The binder covered a patch of beta strands and adjoining loops on protein-L-isoaspartate carboxylmethyltransferase from Microbacterium, a surface where hydrophobic side chains lay among polar and charged ones. The binder was a 126-residue nanobody, numbered here sequentially instead of by an antibody scheme. All structures and changes in binding came from computation, and none was measured.

Target sequence: MPMPYRSSALLEAWLAEFTTDHALGGLVRVIPQDGTLGEDTGLIVFPLGGGTTSVYIEPVAVGDFRWRIHFEPREQEAVMSSAQVHAMAAELEMSAALCDFIEAKSAEHIAATKTA

Starting nanobody: QVQLQESGGGLVQAGGSLRLSCAASERDPSIKAMGWFRQGPGKEREFAAAIRLSNGNTYYADSVKGRFTISRDNDKNTVYLQMNSLKPDDTAVYYCAADTSVLKLAMGIDEGIAYWGQGTQVTVSS

This is the structural model for those sequences.
Amino acid sequence: MPMPYRSSALLEAWLAEFTTDHALGGLVRVIPQDGTLGEDTGLIVFPLGGGTTSVYIEPVAVGDFRWRIHFEPREQEAVMSSAQVHAMAAELEMSAALCDFIEAKSAEHIAATKTA
Amino acid sequence: QVQLQESGGGLVQAGGSLRLSCAASERDPSIKAMGWFRQGPGKEREFAAAIRLSNGNTYYADSVKGRFTISRDNDKNTVYLQMNSLKPDDTAVYYCAADTSVLKLAMGIDEGIAYWGQGTQVTVSS
Repeated sequence: MPMPYRSSALLEAWLAEFTTDHALGGLVRVIPQDGTLGEDTGLIVFPLGGGTTSVYIEPVAVGDFRWRIHFEPREQEAVMSSAQVHAMAAELEMSAALCDFIEAKSAEHIAATKTA
Repeated sequence: QVQLQESGGGLVQAGGSLRLSCAASERDPSIKAMGWFRQGPGKEREFAAAIRLSNGNTYYADSVKGRFTISRDNDKNTVYLQMNSLKPDDTAVYYCAADTSVLKLAMGIDEGIAYWGQGTQVTVSS
């Protein structure tokens, strides 16, 4: 089955599967992307630290099952209580777990589409 | 200090096509994405399209998806907006934008954009 410029439905299904096994803060979103060649790409977005840091996860390259987590620069200094920092640490752990999960799903998906 | 210069606007019949260009005055490695916003008569400025410069991935507003194509030429520091199947509702001033945040442009956010062009008028007659 072809994967057009982006399968937001596919990524959303993977996120739903992930949340069955993991509690996510409710602000993880999928941004549809149209790769130059209509490749299997997507952008997963979530705020970090109450929205003080924007974070997105995307594939390393076209056709690559590996994903990388990007932390964009803050626009201003973030000032946080220790409780807020503890919450952010949990968000960081979850972001790594999500990235691992998406990499595993991507590897399966790429292998399945190559043999079809 | 980057300056953005749009070109390619004009008058076109409904169903026609135009290609807009936006040239950046210099390469700035901190700029990660470029795109287009538009403002029609009596309307708020709205997102049209954006492209991530490192990999060419694109993002479109629903109102233009399938009709508009954004592309880039990194050697010329230029992005293009190919506009096909134009409708009278596409009439607007089209502004080029460039920013250090991929997410702002991918999400169509126009607050805090680092660089704006002066705009080029596109008028689509019925």

Each variant was made from, and compared with, the best design so far, called the template.

## Variant 1: position 101

The short version for S to I at position 101, in CDR3, was much better predicted binding. Serine had hydrogen-bonded to target E72, whereas isoleucine packed against both E72 and P73, suggesting that nonpolar contact suited this loop better. Binder V102 and L103 also gained packing, on target E72 and V55 respectively. This variant became the template.

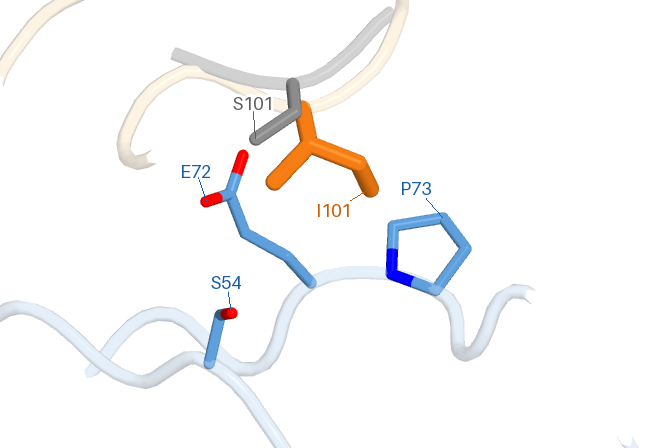
S to I at position 101, with the old side chain gray, the new one orange, and target S54, E72 and P73 blue. Only one of the repeated predictions is pictured each time, with dashes for its possible hydrogen bonds; some don't hold up in repeat predictions, and the text doesn't count them.

## Variant 2: position 103

With L to H at position 103, in CDR3, predicted affinity fell sharply. Leucine had rested on target V45, S54, V55 and Y56 while its backbone bonded to E72. The histidine variant could not be placed reliably, perhaps because a rigid, polar ring fitted this largely hydrophobic spot poorly.

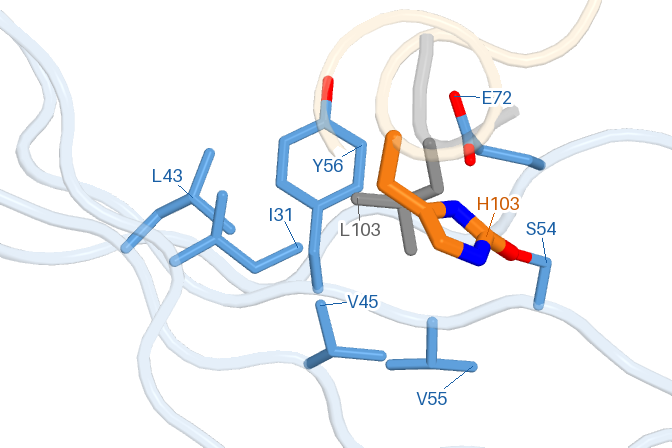
L to H at position 103, near target V45, S54, V55, Y56 and E72.

## Variant 3: positions 56 and 103

After G to R at position 56 (CDR2) and L to W at position 103, modelled engagement faded badly. Glycine had only grazed target T36, while leucine had sat against the strands. No dependable binding arrangement emerged. Tryptophan may have been too bulky, although the arginine could also have been responsible.

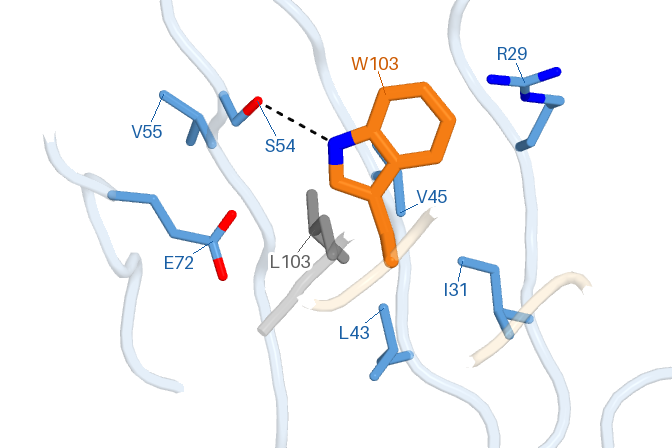
L to W at position 103, near target I31, L43, V45 and S54.

## Variant 4: positions 57 and 100

The variant with N to Y at position 57 (CDR2) and T to K at position 100 (CDR3) was predicted to bind better. Tyrosine kept asparagine's contact with target Q33 and extended to G35 and T41. Threonine had skimmed target E72, whereas the longer lysine lay against P73. Binder R52 gained a hydrogen bond to target Q33, and CDR3 packing shifted. Either side chain's greater reach may have helped, and both entered the template.

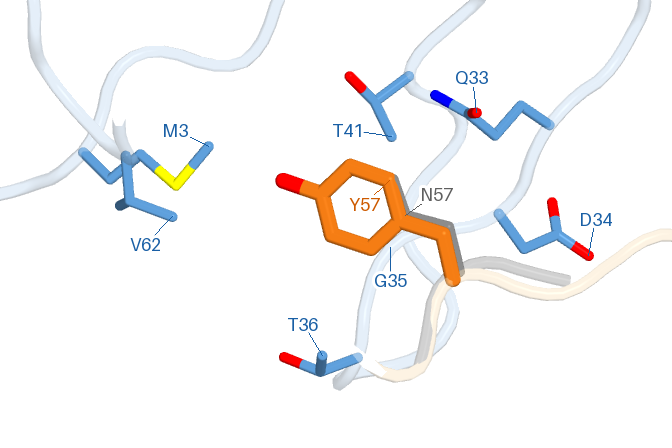
N to Y at position 57, near target Q33, G35, T36 and T41.

## Variant 5: positions 58 and 102

Set against the template, T to A at position 58 (CDR2) with V to I at position 102 (CDR3) came out better in the prediction. Position 58 kept its backbone-to-backbone hydrogen bond with target D34, and position 102 kept its packing on target Y56 and backbone bond to E72. Binder framework residue Y60 newly touched target D34, but the contacts did not reveal which mutation helped. Both were carried forward.

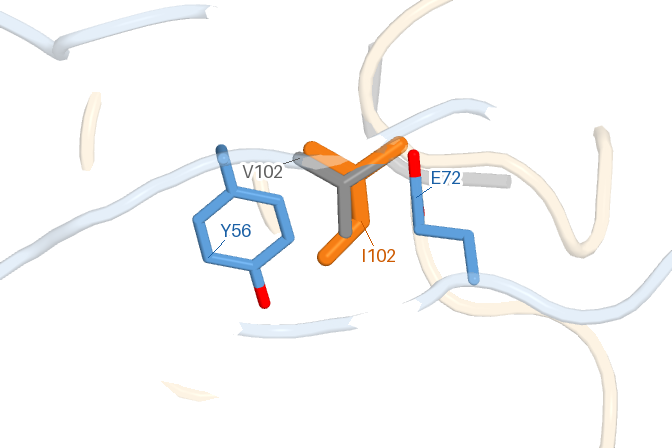
V to I at position 102, beside target Y56 and E72.

## Variant 6: positions 52 and 100

In short, R to Y at position 52 (CDR2) with K to W at position 100 meant much worse predicted binding. Arginine's salt bridge with target E58 and hydrogen bond to Q33 gave way to tyrosine's hydrogen bonds with Y56 and E58. Tryptophan still met target P73 but lacked the bond that lysine now made to the R74 backbone. Removing positive charges near an acidic surface was a plausible cause.

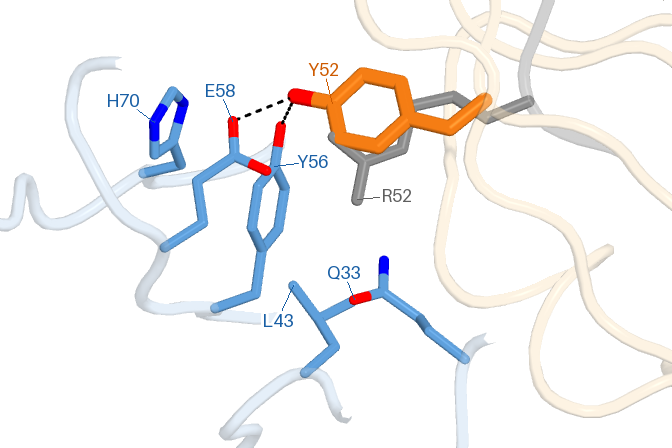
R to Y at position 52, near target Q33, Y56 and E58.

## Variant 7: positions 59 and 100

For Y to N at position 59 (CDR2) with K to M at position 100, computed affinity fell. Asparagine hydrogen-bonded to target Q33 and the P32 backbone but lost tyrosine's packing on Q33. Methionine only brushed target E72 and P73, giving up lysine's hold on P73 and R74. Either loss could have mattered.

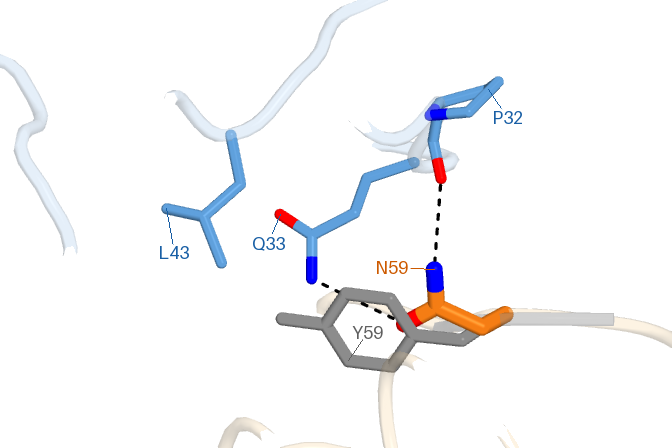
Y to N at position 59, near target P32, Q33 and L43.

## Variant 8: positions 57 and 59

With Y to V at position 57 and Y to M at position 59, predicted engagement weakened greatly. Both new side chains still touched target Q33. However, the short valine did not reach target G35 and T36, and methionine lacked tyrosine's hydrogen bond to Q33. Hydrophobic contact with that glutamine alone was apparently insufficient.

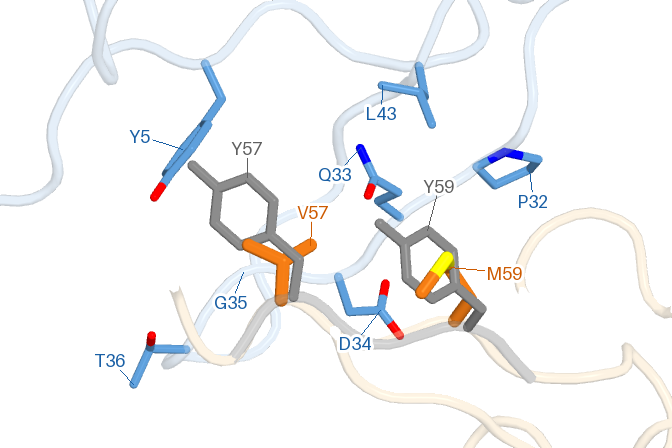
Y to V at position 57 and Y to M at position 59, near target Q33, G35 and T36.

## Variant 9: positions 106 and 107

The variant with A to M at position 106 and M to F at position 107, both in CDR3, was expected to bind far worse. Alanine had hardly reached target I31, while the new methionine packed against I31 and L43. Phenylalanine kept position 107's contacts with target I31 and V45 and added R29. The extra packing did not explain the result, though binder N55 lost the backbone bond to target T36 that it made in the template.

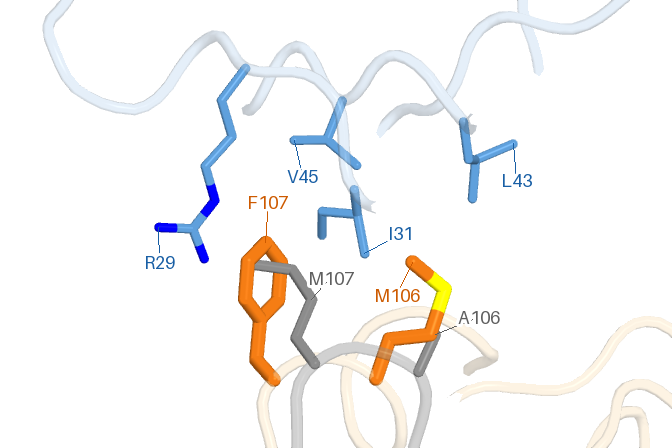
A to M at position 106 and M to F at position 107, near target R29, I31, L43 and V45.

## Variant 10: positions 58 and 112

Compared with the template, A to S at position 58 with G to Q at position 112 (CDR3) was about equivalent in predicted binding. Serine preserved the backbone bond to target D34, which needs no particular side chain. Glutamine leaned on target E75, which glycine had scarcely touched, without evident benefit. Neither mutation was kept.

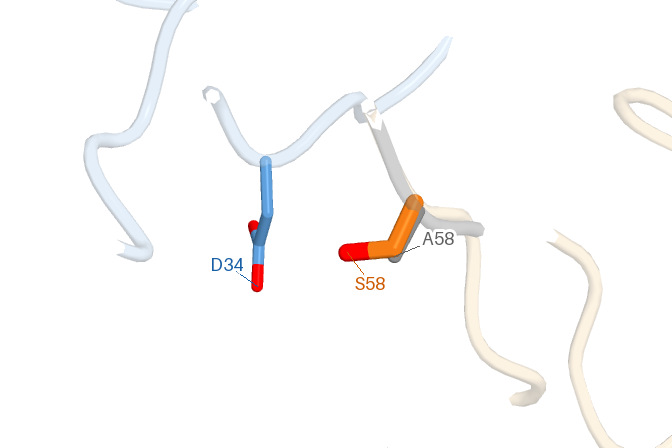
A to S at position 58, beside target D34.

## Variant 11: positions 106 and 107

The verdict on A to Y at position 106 with M to Y at position 107 was much poorer predicted binding. Binder Y106 reached target L43 and hydrogen-bonded to Q33, while position 107 kept target I31 but traded V45 for R29. Binder Y59 lost its contacts with target Q33, and binder N55 its bond to target T36. The added bulk may have displaced CDR2.

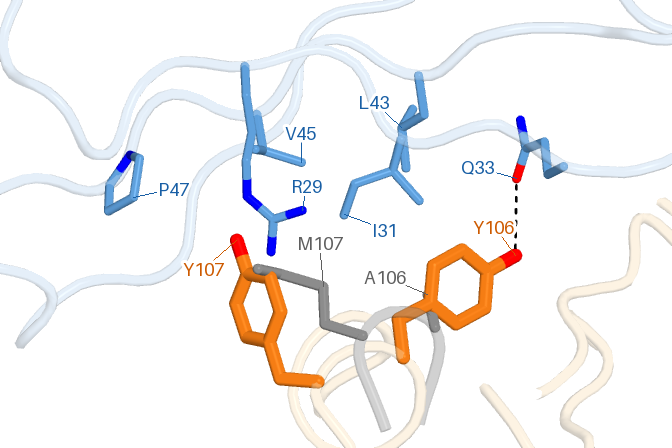
A to Y at position 106 and M to Y at position 107, near target R29, I31, Q33 and L43.

## Variant 12: positions 101 and 103

With I to L at position 101 and L to G at position 103, modelled affinity dropped. Position 101 still packed against target E72 and P73. Glycine retained the backbone bond to target E72 but had no side chain to cover V45, S54 and Y56. That gap seemed the likelier cause, though neither mutation was tested alone.

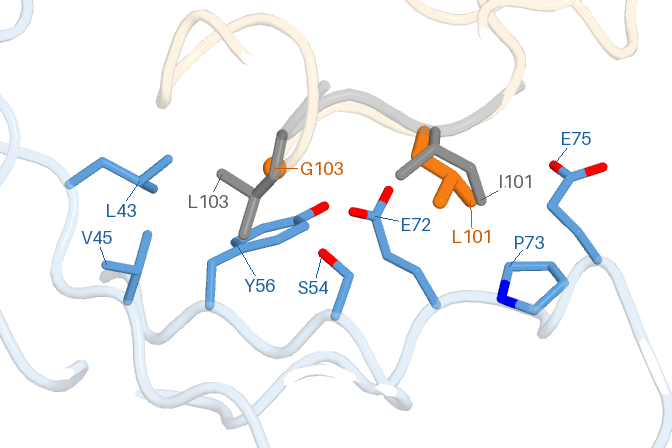
I to L at position 101 and L to G at position 103, near target V45, Y56, E72 and P73.

## Variant 13: positions 52 and 57

After R to N at position 52 and Y to K at position 57, predicted engagement declined steeply. The complex was too uncertain to read contacts from. A short, neutral asparagine could not replace arginine's salt bridge to target E58, and lysine lacked the ring that had covered target Q33, G35 and T36, so both may have contributed.

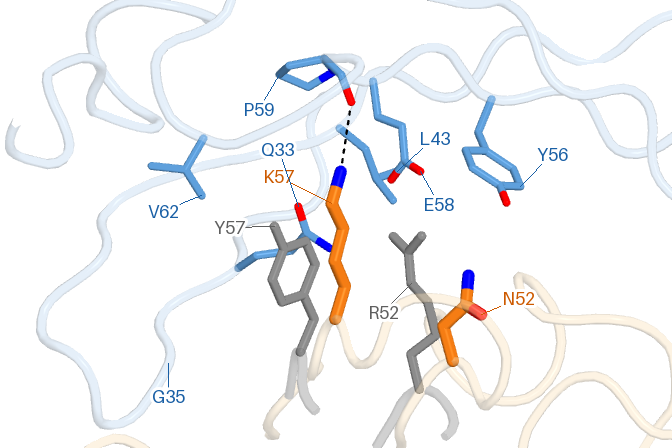
R to N at position 52 and Y to K at position 57, near target Q33, G35 and E58.

## Variant 14: position 59

The variant with Y to L at position 59 was predicted to bind far worse. Leucine still packed against target Q33, but its side chain could not hydrogen-bond to it, and binder N55 lost its bond to target T36. This single mutation suggested that tyrosine supplied more than hydrophobic bulk.

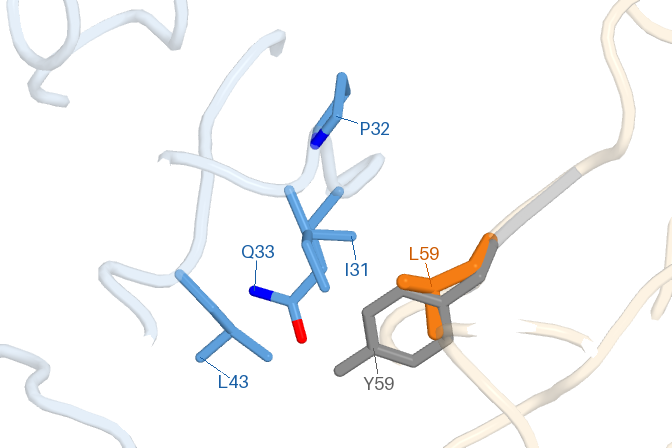
Y to L at position 59, near target I31, P32, Q33 and L43.

## Variant 15: position 99

Relative to the template, D to L at position 99, in CDR3, came out far worse in the prediction. Aspartate had sat near the like-charged target E75, while leucine made no lasting target contact. Binder K104 lost its salt bridge with E75, and binder K100 and L103 lost packing on target P73 and Y56 respectively. Despite the apparent repulsion, aspartate may have held CDR3 in shape.

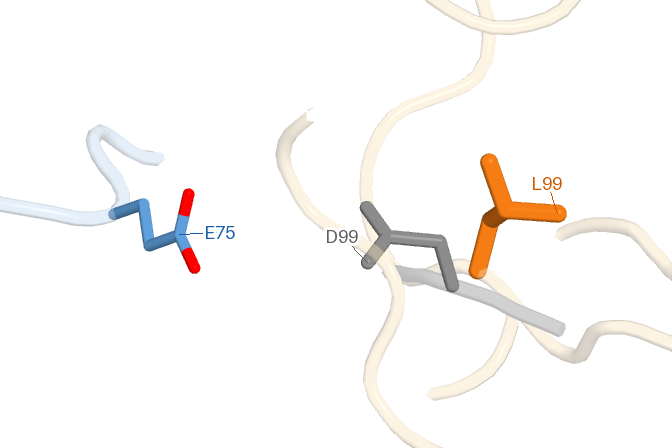
D to L at position 99, shown with target E75.

## Variant 16: positions 99 and 106

In brief, D to M at position 99 with A to G at position 106 gave much worse predicted binding. Aspartate had lain near target E75 and alanine had just brushed target I31, yet without them no reliable complex was found. Losing aspartate may again have unsettled CDR3, with glycine possibly adding flexibility.

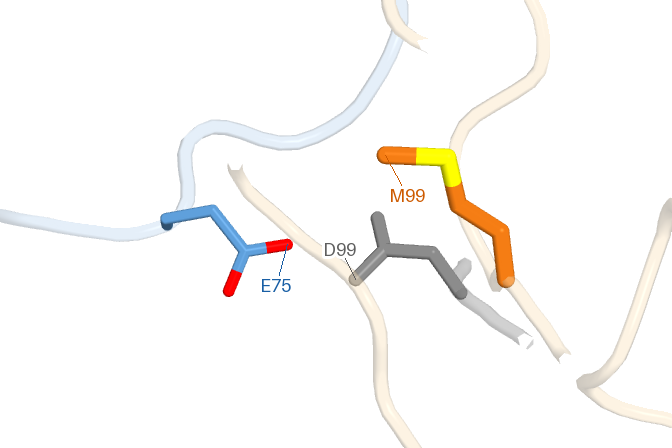
D to M at position 99, shown with target E75.

## Variant 17: position 103

For L to K at position 103, expected affinity fell. Lysine kept the contact with target S54 and the backbone bond to E72 but lost V45 and Y56. Binder R52 and N55 also lost their hydrogen bonds. A flexible chain probably fitted more easily than a ring, but its charge was a poor match for the hydrophobic patch.

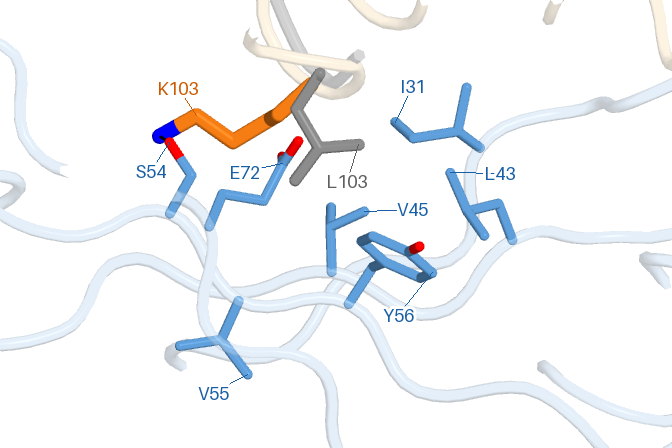
L to K at position 103, near target V45, S54, Y56 and E72.

## Variant 18: positions 52 and 112

With R to K at position 52 and G to Y at position 112, computed engagement faded. Lysine preserved the salt bridge to target E58 but hydrogen-bonded to Y56 instead of Q33, and tyrosine only skimmed target E75 and Q76. Binder N55 lost its bond to target T36. Arginine's branched tip may have mattered beyond its charge, though the tyrosine's part was not separated.

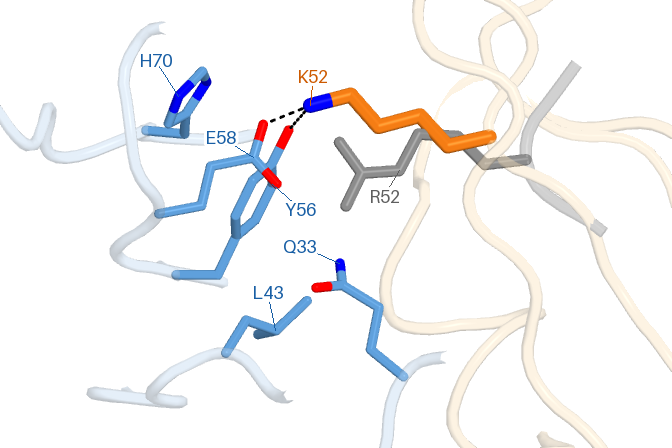
R to K at position 52, near target Q33, Y56 and E58.

## The final design

Variant 5 was the best overall, with a confidently modelled interface and far better predicted binding than the start. It carried N to Y at position 57, T to A at position 58, T to K at position 100, S to I at position 101 and V to I at position 102.

Final nanobody: QVQLQESGGGLVQAGGSLRLSCAASERDPSIKAMGWFRQGPGKEREFAAAIRLSNGYAYYADSVKGRFTISRDNDKNTVYLQMNSLKPDDTAVYYCAADKIILKLAMGIDEGIAYWGQGTQVTVSS

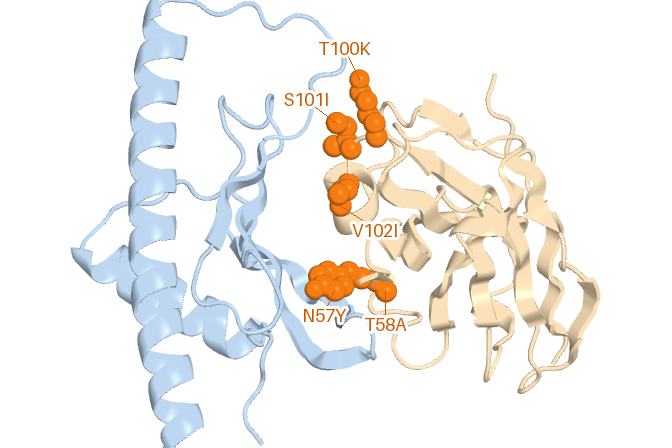
The final complex, with the target pale blue, the binder pale orange and the side chains that differ from the start as orange spheres.

## What this target wanted

In CDR3, the predictions favored aliphatic side chains: isoleucine at 101 against target E72 and P73, and leucine at 103 against target V45, S54 and Y56. Binder I102 lay between them, and the backbones of 102 and 103 bonded to target E72. The favored design also had lysines at 100 and 104, meeting target P73 and R74 and pairing with target E75 respectively, and it kept aspartate at 99, possibly as support for the loop.

In CDR2, the predictions favored arginine at 52 to pair with target E58, tyrosines at 57 and 59 around target Q33, and a small residue at 58 with its backbone bonded to target D34. The preferences at 52, 57, 58, 100 and 102 rested only on paired mutations, and position 104 was never varied.

The changes to avoid, by these predictions, were a ring, a charge or glycine at 103, hydrophobic replacements at 99, loss of the CDR2 arginine or tyrosines, and enlarging 106 and 107 together, which added contacts yet greatly lowered modelled binding.